Reshaping a nanobody interface with a DUF35 protein

We start with a nanobody that lies across two strands and several loops of its target, a DUF35 domain-containing protein from Alphaproteobacteria. Nothing here was measured in an experiment: all structures and binding outcomes are computational predictions.

The target sequence: MIDIPRPPDNDINRPHWEAAAQGKLLVQRCASCGNTRFPAMSACPRCHSAESSWIECGGRGTIESFCIFHKAYWPGLKAAIPYTVLQVALPEGLSIITNLAGMSGHAPRIGATVEAVFEKVADDLVLVRFKELPEEDLAHEN

The starting nanobody: DVQLQESGGGLVQAGGSLRLSCAASGSTSSLDYRGWWRQAPGKEREFVARITRGGSTDLADSVKGRFTISIDSAENTLALQMNRLKPEDTAVYYCFALGKFEYWGQGTQVTVSS

Predicted complex (target, then binder):
Amino acid sequence: MIDIPRPPDNDINRPHWEAAAQGKLLVQRCASCGNTRFPAMSACPRCHSAESSWIECGGRGTIESFCIFHKAYWPGLKAAIPYTVLQVALPEGLSIITNLAGMSGHAPRIGATVEAVFEKVADDLVLVRFKELPEEDLAHEN
Amino acid sequence: DVQLQESGGGLVQAGGSLRLSCAASGSTSSLDYRGWWRQAPGKEREFVARITRGGSTDLADSVKGRFTISIDSAENTLALQMNRLKPEDTAVYYCFALGKFEYWGQGTQVTVSS
């Protein structure tokens, strides 16, 4: 189990964390202009509306970029190095930064399709990661 | 939910063999990958092998030709056959699975004496 910083109890992103525990990826959507975003903000960065809702994403995305870390920046990450951090573009109109699941230090292909996976990192905390799809599963999608 | 339990670890002399098993409680039909990682004392966690639902496998270069990963369909258990074991294979071996959620076992110790 990786020891990572925990969000506060009154975190504006609480709906995101609660949904992740249920295997759902929720992001914030501006009620006025439709801009999607994560992490949550009290006002829309595009139109400054304070009105928003939480929407469920389909959970698939495309790798835009990645970085492989060979250095632990937290003591709890020492057991997980090297690790890959992805920037994943979602069809809902935003990008999410999170870890690649399932392989240590793997360099994925830019443009590859990935799918959300939910990692329990503590009894009361589930984080969203992404996994590569097996190539046989991609063939079935066409 | 899925819970994973490793078995089959132990002490073996160099050149010997061990077979690890990973039993899953719960439904495994939604899992995309199952596999093995290992961690030696004072070292980083190391990928060992994975197998897809369709039977495709990936193994780390350090174990290719010596280790075989498989799923026993009769018991729905993941197995790792480890042959020609070397002292550098000494580690705690962890079963993992990826589906909608990421699952890990508690680990089983493998010790290879010279």

We number straight along each chain, without an antibody scheme. The binder's CDR3 pairs backbone to backbone with the target strand at F118. CDR1 and CDR2 gather around target P134 and the acidic helix residues E136 and D137, while framework residues W37 and F47 cover target M103. Each round changes the binder and compares it with the parent sequence, the best design so far.

Round 1. We begin with two swaps, Y33W and G54D. In CDR1, Y33 hydrogen-bonds to the backbone of target E132 and rests on P134; in CDR2, G54 only grazes target E136. From what the model says, the pair likely diminishes binding, and the parent stays. The variant has no reliable pose. An aspartate near E136 could be repelled, but we cannot separate the two swaps here.

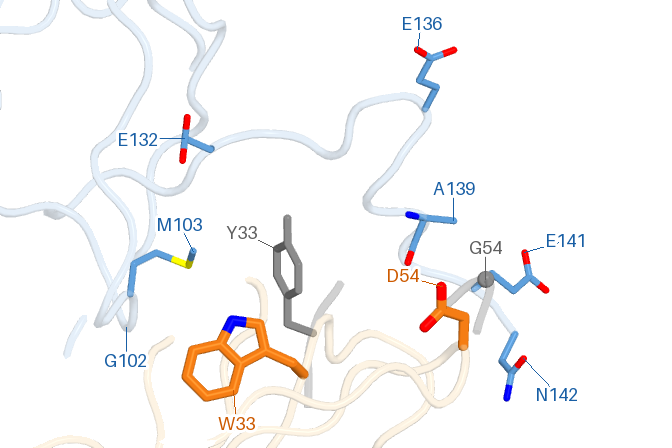
Y33W and G54D with target residues including E132 and E136, old side chains in gray, new ones in orange and the target's in blue. Dashes in these pictures mark polar contacts in a single prediction; the text follows the consensus of the predictions, so the two can differ.

Round 2. Next is D32H. D32 forms a salt bridge with target K131 and touches P134, but also sits near the like charges of E115 and D137. One would expect this variant to bind more weakly than the parent, so we set it aside. Its pose is uncertain. Perhaps relieving the repulsion does not, by itself, pay for the salt bridge.

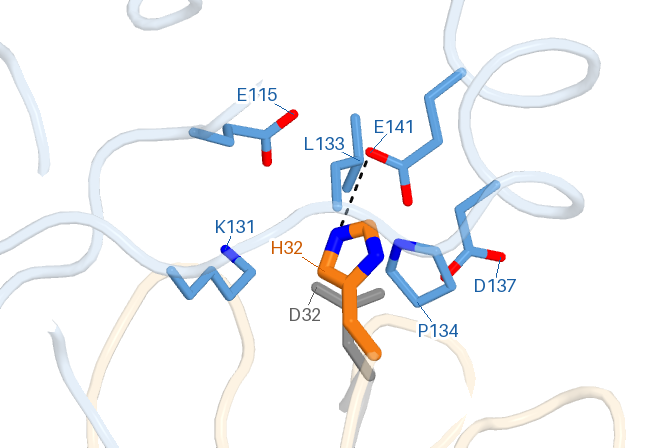
D32H with target E115, K131, P134 and D137.

Round 3. In CDR3 we try L98F, where the leucine nestles against target A101, G102 and K131. The predicted outcome is a large loss, and leucine stays. The model cannot place the variant with confidence; a rigid ring may be a poor fit for this spot.

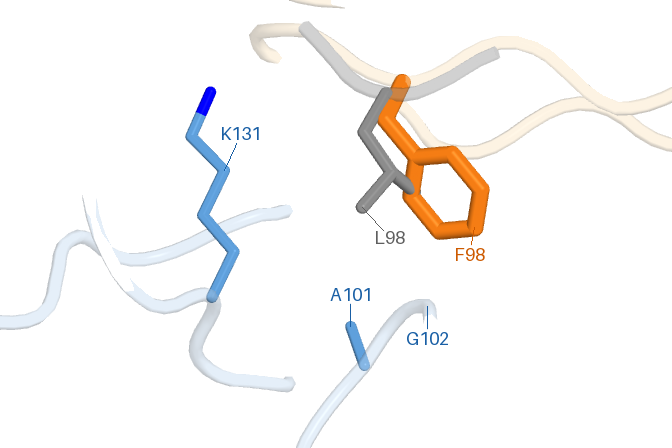
L98F with target A101, G102 and K131.

Round 4. Now D32H comes with T52S. D32 still pairs with target K131, and T52 touches target P134 and hydrogen-bonds to E136. According to the prediction, the pair makes the binder better at holding the target, and it becomes the parent sequence. H32 hydrogen-bonds to K131 and lies against L133, P134 and D137. S52 keeps the threonine's contacts, and binder D58 reaches target M103. Since histidine alone fared worse, serine matters here, possibly because shedding a methyl group lets both loops settle.

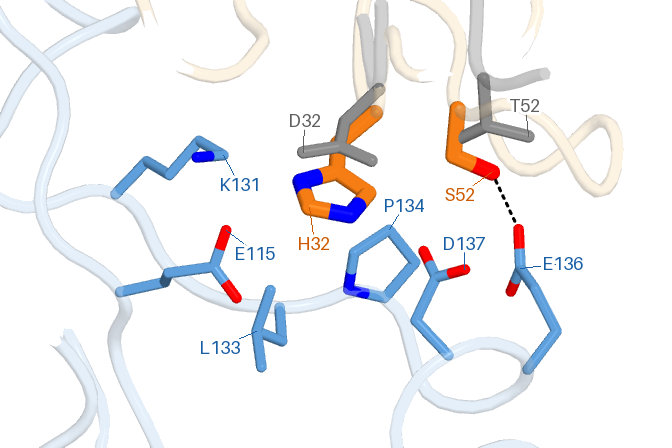
D32H and T52S with target K131, L133, P134, E136 and D137.

Round 5. Y33L replaces the tyrosine that bonds to target E132's backbone and leans on P134. From what the model says, this likely diminishes binding sharply, so we drop it. No dependable pose emerges. Leucine has neither a hydrogen-bond donor on its side chain nor a flat face for the proline, and either could matter.

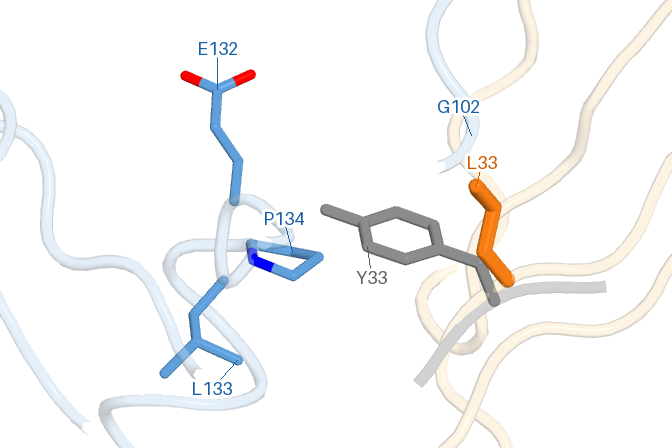
Y33L with target E132, L133 and P134.

Round 6. Y33H puts a different ring against the same target residues, E132 and P134. One would expect this variant to bind much more weakly, and the parent stands. Again the pose is unresolved. Histidine is aromatic and can donate a hydrogen bond, but it may be too short to serve both partners.

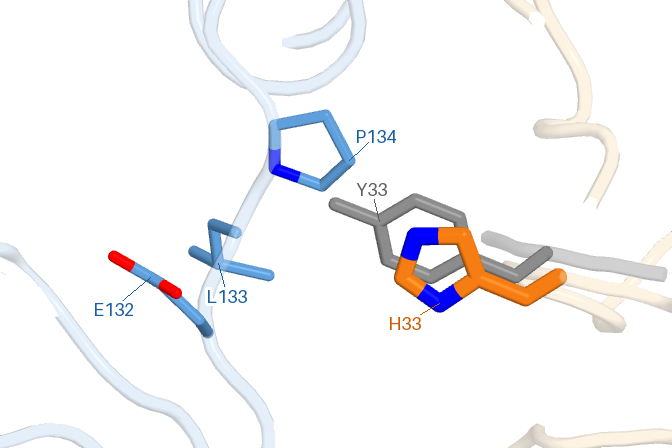
Y33H with target E132, L133 and P134.

Round 7. We turn to G54K. In the current parent, the glycine's backbone hydrogen-bonds to target E136. Against that parent, the predicted outcome is a large loss, so glycine stays. We get no trustworthy pose, although lysine might seem to suit an acidic neighbour. With aspartate also part of a losing variant, the loop may need glycine's flexibility or small size more than any charge.

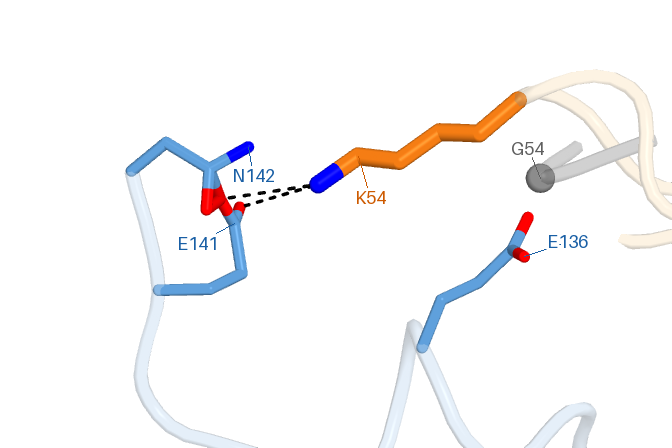
G54K with target E136, E141 and N142.

Round 8. Y33M offers a flexible chain in place of the ring that meets target E132 and P134. According to the prediction, it makes the binder far worse at holding the target, and we discard it. The placement is doubtful, but the pattern suggests that hydrophobic bulk alone is not enough here.

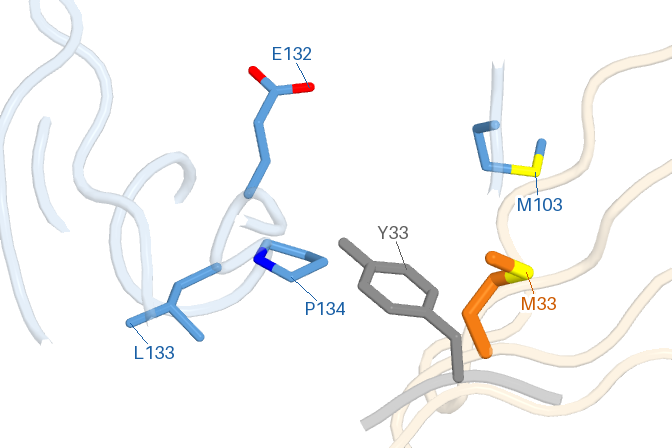
Y33M with target M103, E132, L133 and P134.

Round 9. Back in CDR3, F101M replaces a ring that sits against target G23 and F118. From what the model says, binding likely drops steeply, so phenylalanine stays. There is no convincing pose to inspect. Methionine probably cannot match the broad, rigid surface that a ring presents to a glycine and another aromatic.

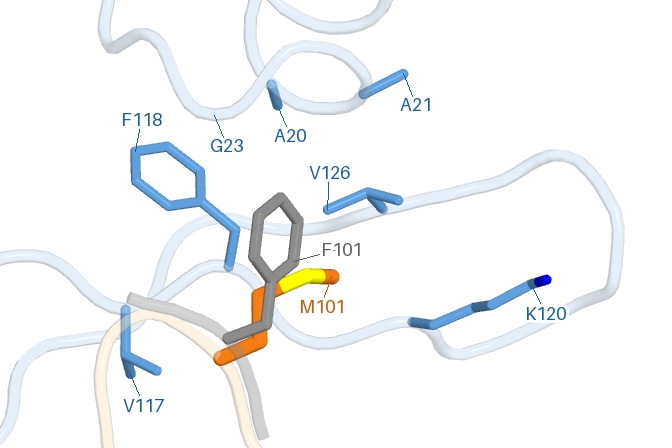
F101M with target residues including A21, G23 and F118.

Round 10. Here is Y33W on its own, with the tyrosine still bonded to target E132's backbone and resting on P134. One would expect this variant to bind more tightly, and it becomes the parent. Tryptophan keeps both contacts, so they do not explain the gain by themselves; its wider ring may cover the proline better while its NH supplies the bond. This casts suspicion on G54D in round 1, although positions 32 and 52 have also changed since.

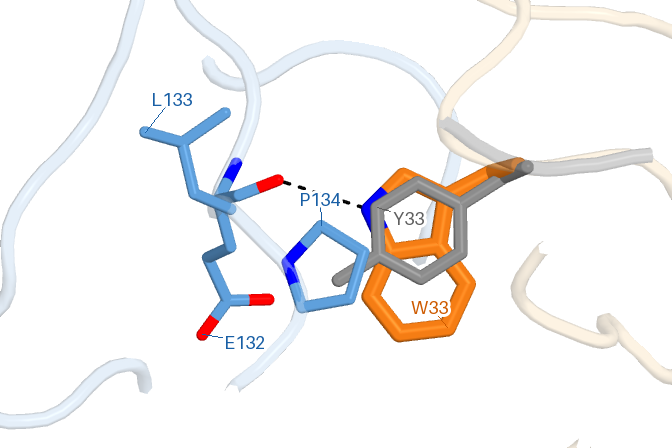
Y33W with target E132, L133 and P134.

Round 11. G99K adds a side chain where the binder's backbone hydrogen-bonds to target K131. The predicted outcome is a loss, and the parent is unchanged. The backbone bond survives, but binder H32 comes away from target L133 and D137. A long positive side chain near K131 may crowd or repel enough to shift CDR1.

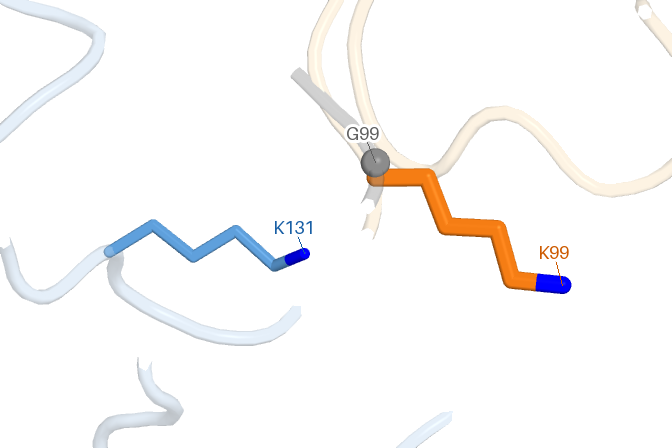
G99K with target K131.

Round 12. G55L changes a CDR2 glycine that only brushes target E136. According to the prediction, the binder is about as good at holding the target as before, and we keep the parent. Leucine makes hardly more contact, so this position probably lies outside the working interface.

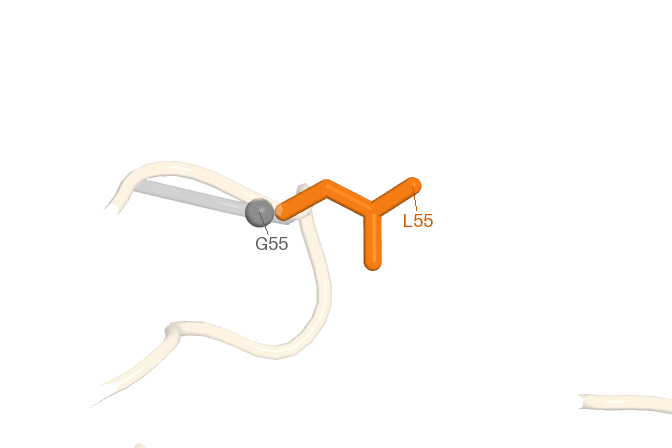
G55L, with no target residue near enough to be drawn.

Round 13. S52T restores threonine where serine touches target P134 and hydrogen-bonds to E136. From what the model says, this likely weakens binding greatly, so serine stays. The pose becomes unreliable. Read with rounds 2 and 4, this suggests that threonine's extra methyl is hard to accommodate, at least when the binder carries H32.

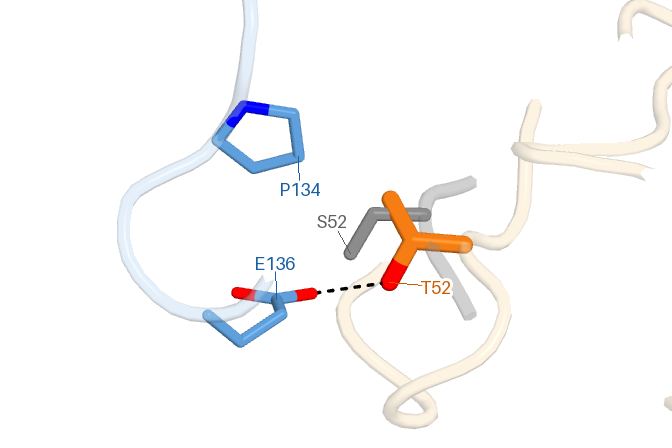
S52T with target P134 and E136.

Round 14. Now we pair R50N with F96I. In this parent, R50 lies on target M103 and forms a salt bridge with E132, while F96 touches target G102. One would expect the variant to bind far more weakly, and neither swap is kept. No firm pose is found. Asparagine gives up the charge and isoleucine the ring, and we cannot say which costs more.

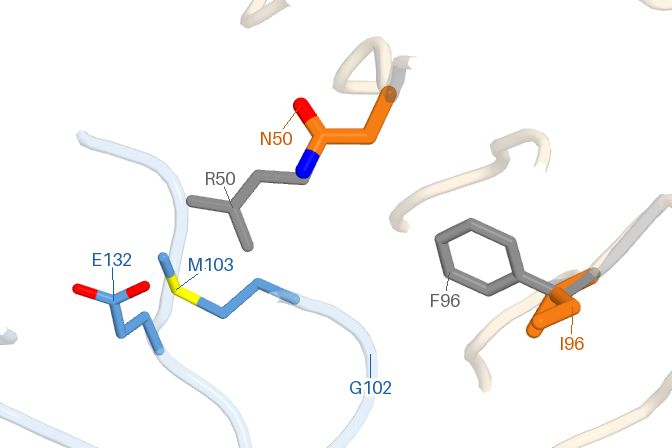
R50N and F96I, laid onto the parent's pose, with target G102, M103 and E132.

Round 15. L98V shortens the side chain that meets target A101, G102 and K131. The predicted outcome is a loss, so leucine remains. Valine keeps K131 and picks up target V117, and binder K100 bonds to the backbone of target G23. But valine leaves A101 and G102, and binder F96 loses G102 too. With phenylalanine also faring worse, leucine seems to have the size and shape this site prefers.

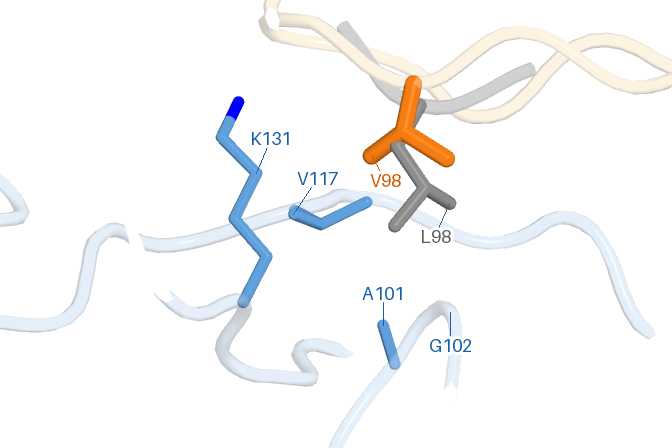
L98V with target A101, G102, V117 and K131.

Round 16. R50Y changes the arginine that rests on target M103 and pairs with E132. According to the prediction, the binder becomes much worse at holding the target, and we keep arginine. Tyrosine still touches M103, but the salt bridge is gone; binder F47 also loses target M103, and binder H32 loses target D137. Both replacements tried here are uncharged, which points to the value of a long, positive side chain.

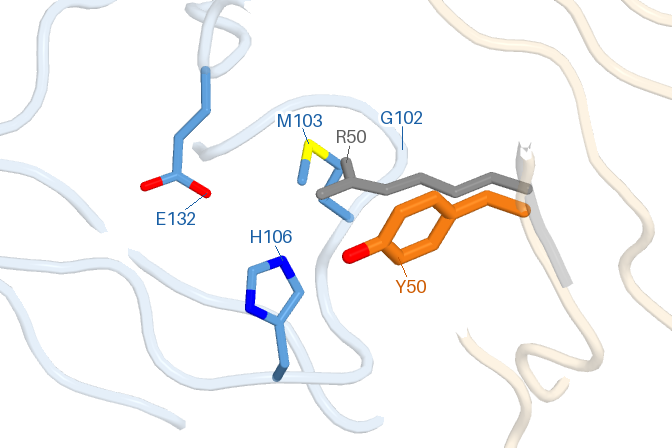
R50Y with target M103, H106 and E132.

Round 17. We come to E102S. Binder E102 pairs its backbone with target F118, and its side chain lies against target E119, a like charge. From what the model says, the swap likely enhances binding, and it joins the parent sequence. Serine retains the backbone pairing and the contact with E119, and binder K100 gains a bond to the backbone of target G23. The likely benefit is the removal of repulsion between two glutamates.

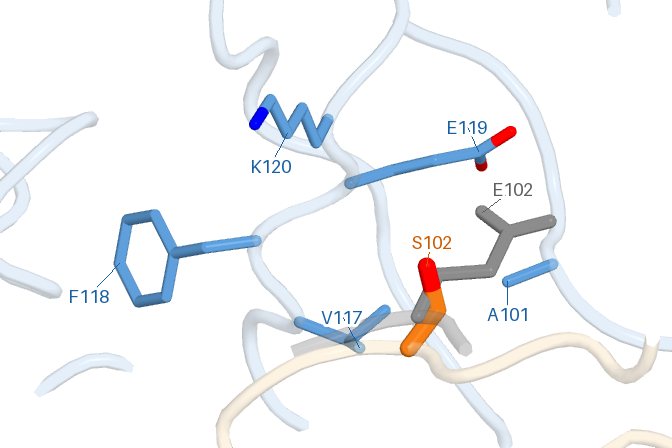
E102S with target residues including V117, F118 and E119.

Round 18. F96Y adds a hydroxyl to the ring that touches target G102. One would expect this variant to bind more tightly, and we carry it forward. Y96 hydrogen-bonds to the backbone of target M103. Binder R45 trades its backbone bond with target A79 for bonds to I81 and P82 and also reaches M103, while binder W37 loses target S104. The hydroxyl plausibly anchors the M103 loop and helps the framework settle.

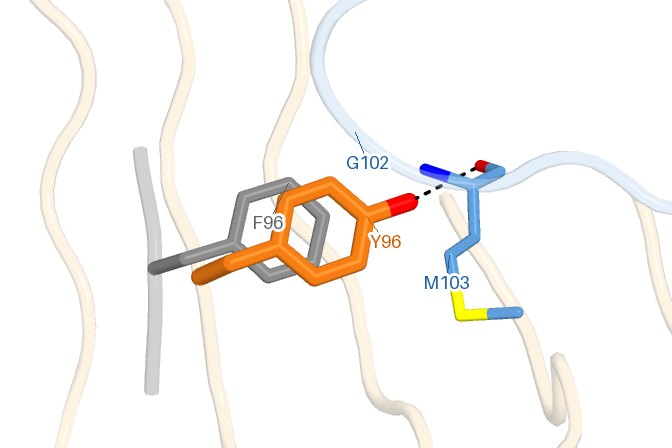
F96Y with target G102 and M103.

Our best design therefore carries D32H, Y33W, T52S, F96Y and E102S. It is predicted to bind far better than the start, with a confidently modelled interface.

Its sequence: DVQLQESGGGLVQAGGSLRLSCAASGSTSSLHWRGWWRQAPGKEREFVARISRGGSTDLADSVKGRFTISIDSAENTLALQMNRLKPEDTAVYYCYALGKFSYWGQGTQVTVSS

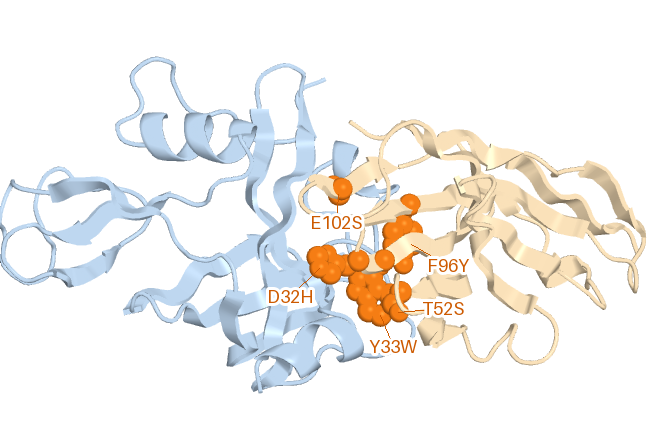
The final complex, with the target in pale blue, the binder in pale orange and the side chains that differ from the start as orange spheres.

So what does this target want? Around its P134, the predictions favor a large, hydrogen-bonding aromatic at binder position 33, best of all tryptophan, with histidine at 32 provided serine sits at 52. For its acidic E132, they favor arginine at 50. Along its strands and the M103 loop, they favor leucine at 98, phenylalanine at 101, tyrosine at 96 and a small neutral residue at 102. Binder R53 pairs with target D137, and framework residues 37, 44, 45 and 47 complete the modelled interface, though none of these was varied.

The predictions argue against side chains on the backbone-bonding glycines 54 and 99, against small or non-aromatic residues at 33, against resizing 98, and against an acid facing target E119. They also warn us that a swap can lose in one setting and be part of a gain in another.